Minibinder variants against a Flavobacteriales GNAT family N-acetyltransferase

The binder covered a surface of this acetyltransferase where helices, strands and loops brought aromatic and aliphatic side chains together with several acidic ones. The starting design, a 74-residue minibinder with three helices, met it mainly through its third helix and C-terminal tail. All structures and binding effects here are computed estimates that experiments would have to confirm.

Target sequence: MLIGSHIFLRSVQSSDADFILALENNPANWEISGTTKPFTKEEIIAFVSEEQDIHQNNQFRFIICLNSTQQPIGTIDLFEYYKQLNRVGVGIIIAEECDRKKGYASEALQLIINYCFSELKIVHLFCNIFKDNKNSIRLFEKYGFQFNEERELFGKPVNYYELKND

Starting binder: MDPELEAFAERARRRIEEIKDDFKRTGDREAFREALDELQERFRSPGDEARRRLFYRLIRQARLSLLFMHRYNL

Here is the predicted structure of the unmutated complex.
Amino acid sequence: MLIGSHIFLRSVQSSDADFILALENNPANWEISGTTKPFTKEEIIAFVSEEQDIHQNNQFRFIICLNSTQQPIGTIDLFEYYKQLNRVGVGIIIAEECDRKKGYASEALQLIINYCFSELKIVHLFCNIFKDNKNSIRLFEKYGFQFNEERELFGKPVNYYELKND
Amino acid sequence: MDPELEAFAERARRRIEEIKDDFKRTGDREAFREALDELQERFRSPGDEARRRLFYRLIRQARLSLLFMHRYNL
Repeated sequence: MLIGSHIFLRSVQSSDADFILALENNPANWEISGTTKPFTKEEIIAFVSEEQDIHQNNQFRFIICLNSTQQPIGTIDLFEYYKQLNRVGVGIIIAEECDRKKGYASEALQLIINYCFSELKIVHLFCNIFKDNKNSIRLFEKYGFQFNEERELFGKPVNYYELKND
Repeated sequence: MDPELEAFAERARRRIEEIKDDFKRTGDREAFREALDELQERFRSPGDEARRRLFYRLIRQARLSLLFMHRYNL
């Protein structure tokens, strides 16, 4: 558990199935991730029933929860962990519009950077941000992520950003 | 590790990485699911228990990775 001022991060639990199903199947999130059929409840149950281990699975999902209500409001994920380069990707989704632009993603990102550098001893973080997502670009740049190169993902241009722990 | 088991594992991982790369180009979740289903059927060997156990773990991890493969910051 990683505790911030207004939010905390915890591992996925079986009780998160409905929250994750709704988050993954929200059409607004699909436009960013490309076009595809919905995830089934069965797929989500399989996911929340597995114990996560970033060293075995090269990925780990945290649930972002409000300190005040303990309700889940989003996810912050570590993905594409490549041990040989000591590098991992970071991705953030805040589920509802009403929870955005309140600093929650900013707190989550800070907690994850500290966790990766201090606890996991990971020295290289990356993220992919679509070129038209100026709010996310500003957020990640604020925490020291630097533009590296343009890539293409799902037929759309993305900016590849990196943060290194030198 | 048994060299034959390691060679089997490497072939399976390489095919799974090809399937993941295709998804990164297309964003097509159904094509990803179908490719893994086909791979699972092709590798459905009644033989070695160690190979069967290793293969099921690799396929299961690949299926779960779909939930992470489109994580981009909004």

Each variant was compared with the parent sequence, meaning the best design at that point. Swaps always refer to binder positions.

1. G27I + R60K ranked far lower than the parent sequence. Binder Gly27, in the loop after the first helix, had only grazed the target, whereas isoleucine rested against target Phe154. In the third helix, Lys60 kept arginine's salt bridge to target Glu50. These contacts did not explain the drop, although a branched residue may have strained a turn suited to glycine.

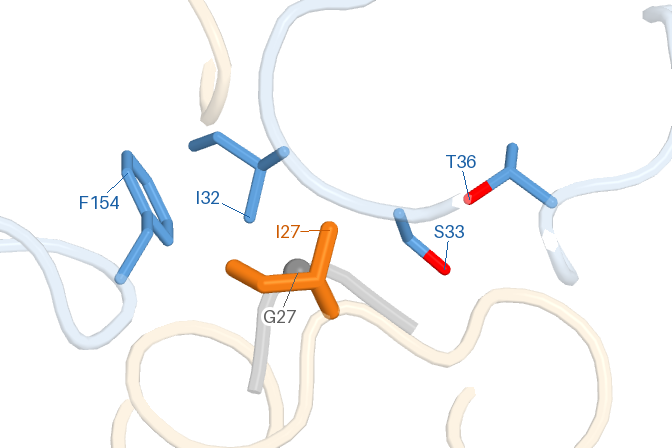
G27I near target Ile32, Ser33, Thr36 and Phe154, with the old side chain gray, the new one orange and target residues blue. Only one of the repeated predictions is pictured each time, with dashes for its possible hydrogen bonds; a bond that most other predictions lack is treated as absent in the text.

2. R33N + R71Q + N73V left the ranking essentially unchanged. In the second helix, Asn33 lost arginine's salt bridge to target Glu43. In the third, Gln71 replaced salt bridges to target Glu24 and Asp77 with hydrogen bonds to Thr75, Asp77 and the Ile92 backbone. In the tail, Val73 left asparagine's backbone partners, target Val90 and Ile92, for a greasy patch including Phe130, Leu153, Phe154 and Val158. Gains and losses may have cancelled.

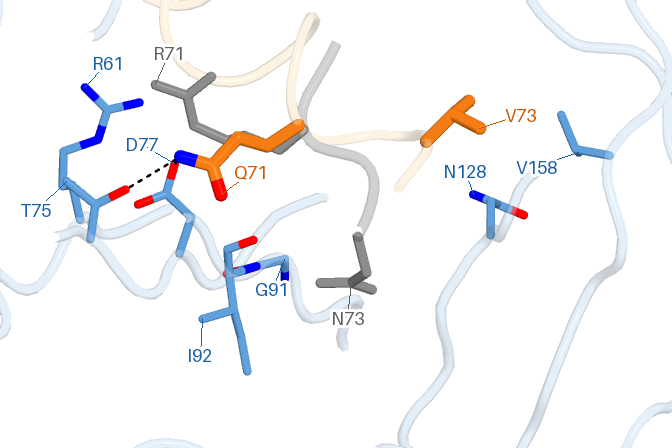
R71Q and N73V with target Thr75, Asp77, Ile92, Asn128 and Val158.

3. With R29M, the modelled interaction got stronger. Binder Arg29, in the second helix, had lain against target Thr36 and Phe39 and hydrogen-bonded to the Lys37 backbone. Methionine gave up that bond and settled against Thr35 and Phe39. A flexible, uncharged chain probably suited the aromatic neighbour better. The swap was carried forward.

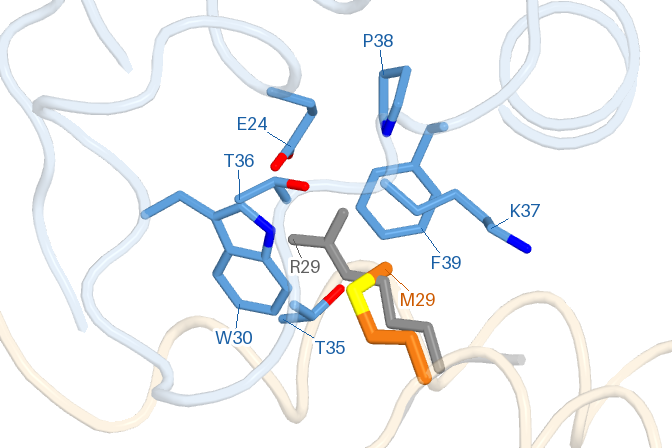
R29M beside target Thr35, Thr36, Lys37 and Phe39.

4. M29F + R33Q + F68L ranked far lower, and no reliable placement of the binder emerged. In the parent sequence, Met29 had touched target Phe39, Arg33 had paired with Glu43, and third-helix Phe68 had occupied a site formed by Phe47, Gln59, Phe60, Arg61, Asp77 and Phe79. With all three anchors altered together, no single swap could be blamed.

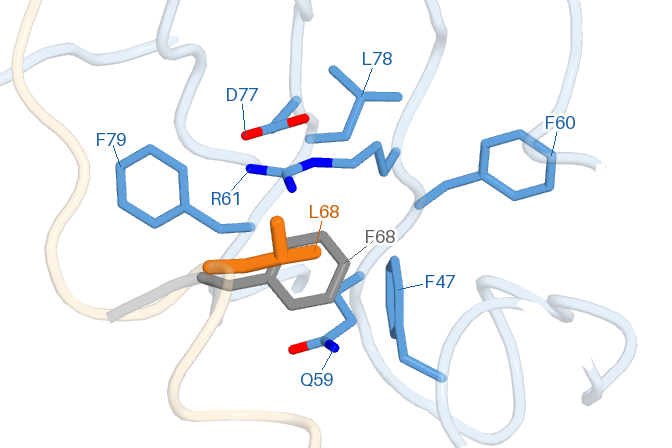
F68L among target Phe47, Gln59, Phe60, Arg61, Asp77 and Phe79.

5. R25M made no real difference to the modelled interaction. This first-helix position hydrogen-bonded to target Gly155 from backbone to backbone, both before and after. Such a bond does not involve the side chain, which probably explains the tolerance. The parent sequence kept Arg25.

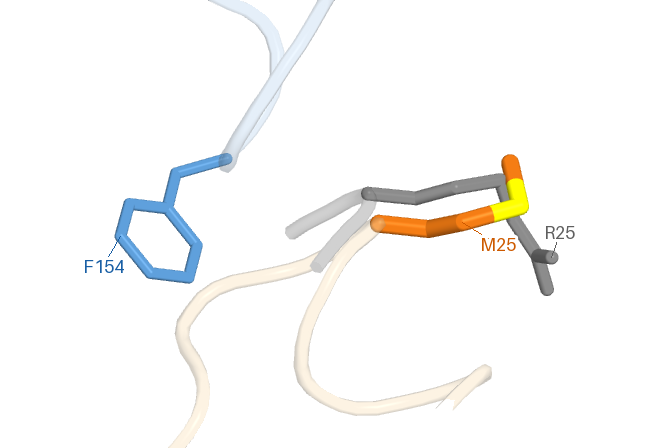
R25M next to target Phe154.

6. For F23L + L67Y, the ranking fell sharply, and the complex could not be modelled with confidence. Binder Phe23, in the first helix, had leaned on target Phe154, while Leu67, in the third, had nestled among Glu24, Phe39, Ile44 and Phe47. Tyrosine may have been too bulky and polar for that site, but the loss of the ring at 23 could also have mattered.

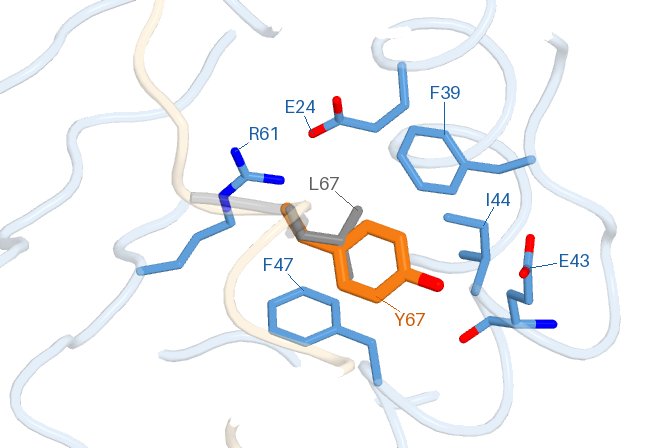
L67Y with target Glu24, Phe39, Ile44 and Phe47.

7. H70A + N73I ranked higher and became the parent sequence. At the end of the third helix, alanine gave up histidine's hydrogen bond to target Glu24 and its contacts with Trp30 and Ile32, keeping Phe39. Binder Asn73 had by then only brushed target Asn128, Ile129 and Phe130; isoleucine lay firmly against them and reached Leu153, Phe154 and Val158. Burying a hydrocarbon chain there was a plausible source of the gain, though valine had reached the same patch in variant 2 without a net benefit, and neither swap was tested alone.

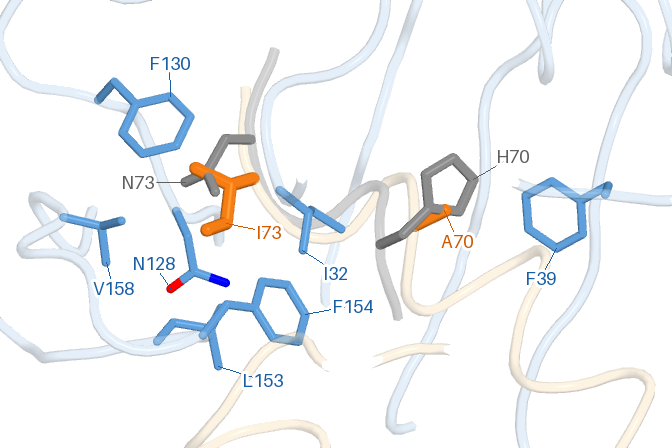
N73I and H70A with target Phe39, Asn128, Phe130, Leu153, Phe154 and Val158.

8. The modelled interaction got weaker with R33Q + Q61N. Binder Arg33 had bonded to target Glu43 and the Pro38 backbone, and third-helix Gln61 had hydrogen-bonded to Glu50 and Asn57. Neither shorter replacement held a steady contact. Lost reach was a likely cause, although variant 2 had shed the same Arg33 contacts without an overall penalty.

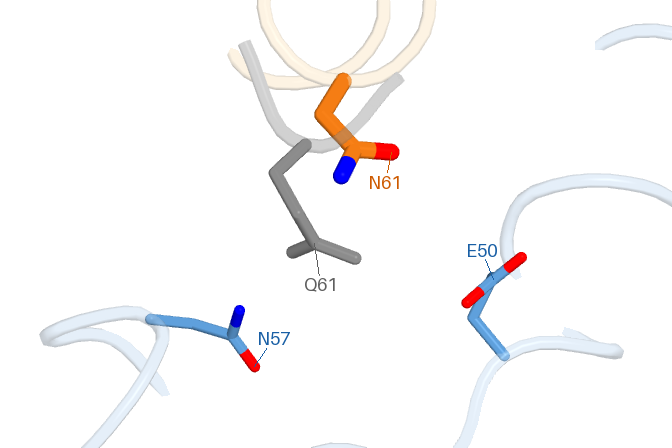
Q61N near target Glu50 and Asn57.

9. T26M + F68H + I73W came out far below the parent sequence. Position 26, in the first helix, only skimmed target Phe154 with either residue. His68 kept most of phenylalanine's neighbours and hydrogen-bonded to target Asp77, but put a polar ring beside Phe47. Trp73 still met target Asn128, Phe130 and Phe154, yet lost Ile129, Leu153 and Val158, suggesting that its broad ring fitted less well than isoleucine. Either change could have been costly.

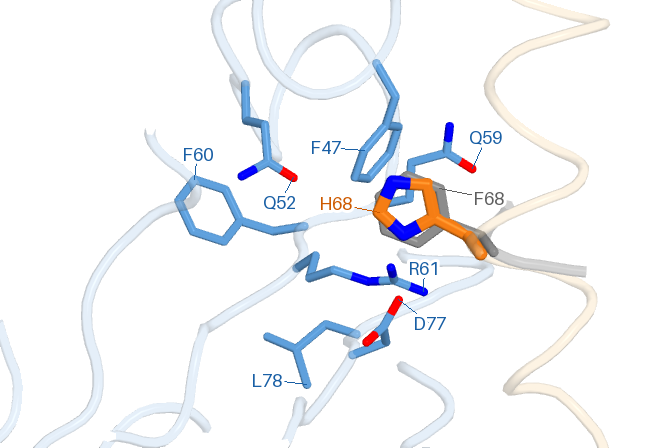
F68H among target Phe47, Gln59, Phe60, Arg61 and Asp77.

10. F68I + Y72M + L74N strengthened the modelled interaction, and all three swaps were kept. Ile68 retained phenylalanine's partners, so that site evidently did not require a ring. In the tail, Met72 kept tyrosine's contacts with target Phe79 and Phe154 and its backbone bond to Asn128, trading Glu80 for Leu153. Terminal Asn74 preserved leucine's backbone pairing with target Asn128 and Phe130 and added hydrogen bonds to the backbones of Val90, Ile92 and Asn128. Its amide seemed well matched to those strand groups, but the credit belonged to the set.

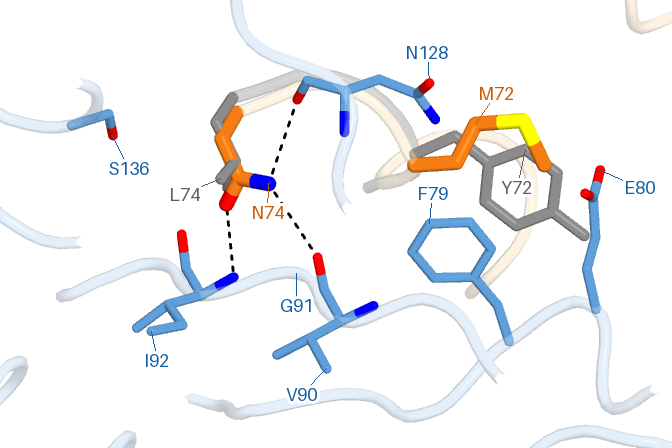
L74N and Y72M with target Phe79, Glu80, Val90, Ile92 and Asn128.

11. R71N alone ranked far lower, leaving no dependable model of the complex. Binder Arg71 had formed a salt bridge with target Glu24 and hydrogen-bonded to the Asn29 backbone. Uncharged glutamine had been tolerated in variant 2, among other swaps, so asparagine's shorter reach may have mattered more than the lost charge.

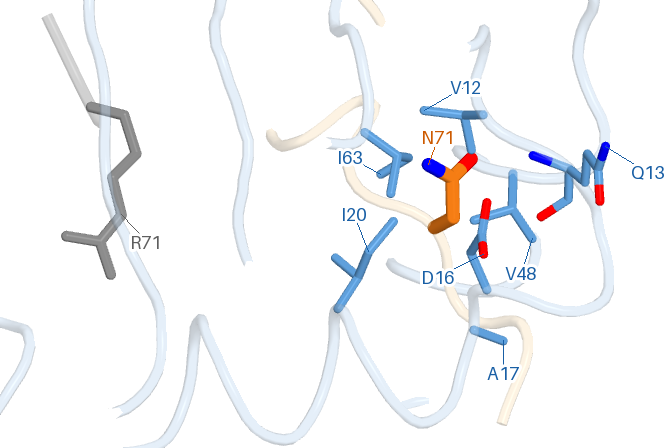
R71N, laid onto the earlier design's pose, with target Val12, Gln13, Asp16, Ala17 and Ile20.

12. Q61M + L64F + I68V, all in the third helix, weakened the modelled interaction. Position 61 made only glancing contact before and after, and Phe64 met the same target residues as leucine: Ala46, Phe47 and Glu50. Val68 kept target Phe47, Gln59 and Asp77 but lost Phe60 and Arg61. Underfilling that site was the most visible defect, though it was not tested separately.

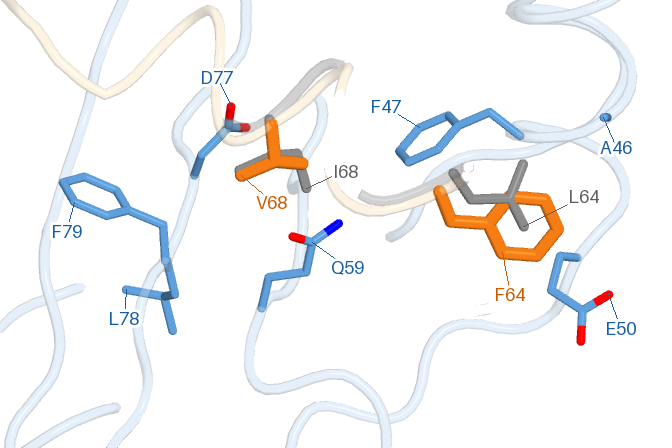
I68V and L64F with target Ala46, Phe47, Glu50, Gln59 and Asp77.

13. With M69L + R71N, the modelled interaction got much weaker. Third-helix position 69 remained at the fringe, near target Phe154. Asn71 hydrogen-bonded to target Glu24 and touched Ile93, but lacked arginine's salt bridge and its hold on Asn29. The binder shifted, and its tail lost the Met72 backbone bond to target Asn128 and the Ile73 contact with Ile129. Together with variant 11, this pointed to Asn71 as the likely problem.

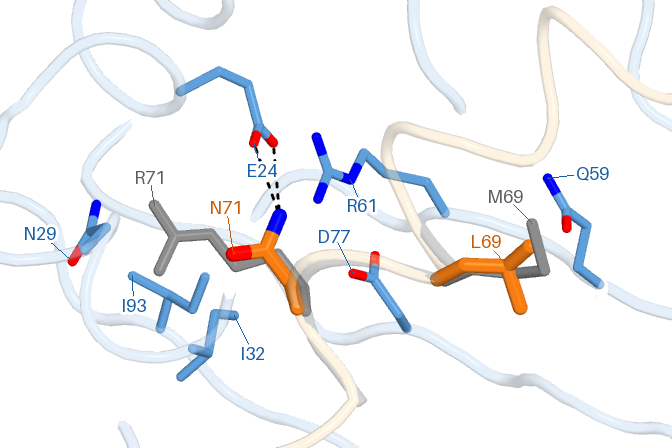
R71N and M69L with target Glu24, Asn29, Gln59 and Ile93.

14. A12V + L64N + R71H ranked about level with the parent sequence, which was retained. First-helix position 12 had no steady target contact either way. Asn64 replaced some of leucine's nonpolar contact with hydrogen bonds to target Glu50 and the Ala46 and Phe47 backbones. His71 lost the salt bridge and the Asn29 contact but hydrogen-bonded to target Glu24 and Arg61 and touched Ile93. Histidine may have spanned this polar site in a way that asparagine could not.

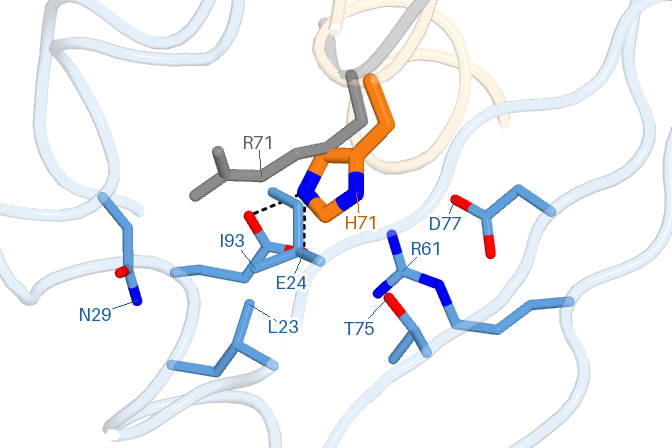
R71H with target Glu24, Asn29, Arg61 and Ile93.

15. After L36I + M72Q, the modelled interaction held roughly steady. Neither residue at second-helix position 36 engaged the target. Gln72 reproduced methionine's contacts with target Phe79, Leu153 and Phe154 and the backbone bond to Asn128, suggesting that a chain of similar length sufficed even with a polar tip. Neither swap was carried forward.

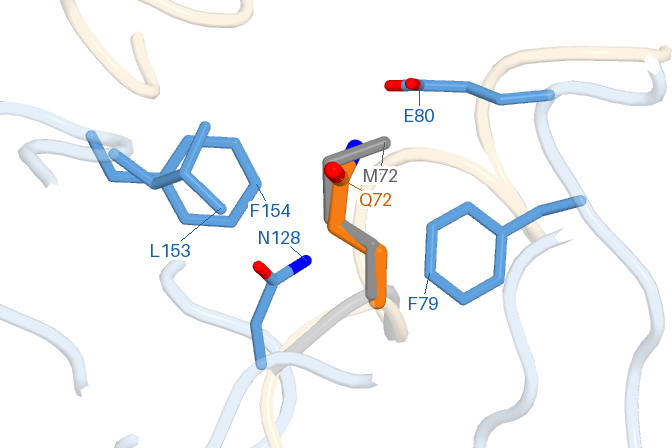
M72Q beside target Phe79, Asn128, Leu153 and Phe154.

16. I73E ranked far lower, and the binder's position became uncertain. Isoleucine had sat among target Ile129, Phe130, Leu153, Phe154 and Val158. Glutamate would have had to bury a charge in these nonpolar surroundings, the probable reason for so large an effect from one swap.

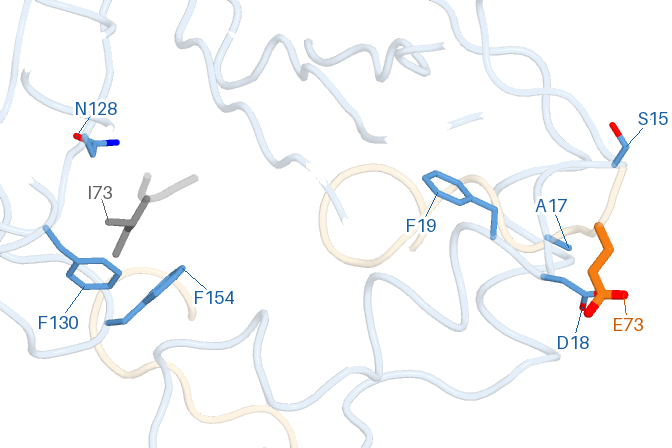
I73E, laid onto the earlier design's pose, with target Asn128, Phe130 and Phe154 among the residues drawn.

The best design overall was variant 10, carrying R29M + F68I + H70A + Y72M + N73I + L74N. It ranked far higher than the starting design, and its interface was predicted with confidence.

Final binder: MDPELEAFAERARRRIEEIKDDFKRTGDMEAFREALDELQERFRSPGDEARRRLFYRLIRQARLSLLIMARMIN

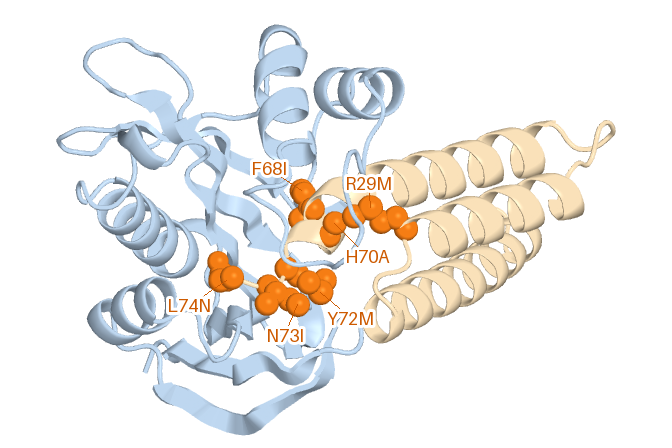
The whole final complex, with the target pale blue, the binder pale orange and side chains that differ from the start as orange spheres.

Against this target, the predictions favored an interface carried by the third helix and tail, with medium-sized aliphatic side chains in the nonpolar sites. These were binder Leu67 among target Phe39, Ile44 and Phe47, Ile68 by Phe47 and Phe60, Ile73 by Phe130, Leu153 and Phe154, and, from the second helix, Met29 against Phe39. Polar residues were favored where they had partners: Arg71 at target Glu24, and Asn74 at the backbones of Val90, Ile92 and Asn128. Binder Phe23 against target Phe154, and salt bridges from Lys24, Arg33 and Arg60 to target Glu80, Glu43 and Glu50, completed the interface. Positions 25, 64 and 72 showed some latitude, as did 71 for histidine or glutamine.

The clearest things to avoid were glutamate at 73 and asparagine at 71. The predictions also disfavored variants with Ile27, Tyr67, Trp73, shortened side chains at 33 and 61 together, or leucine, histidine or valine at 68, though each was seen only alongside other swaps.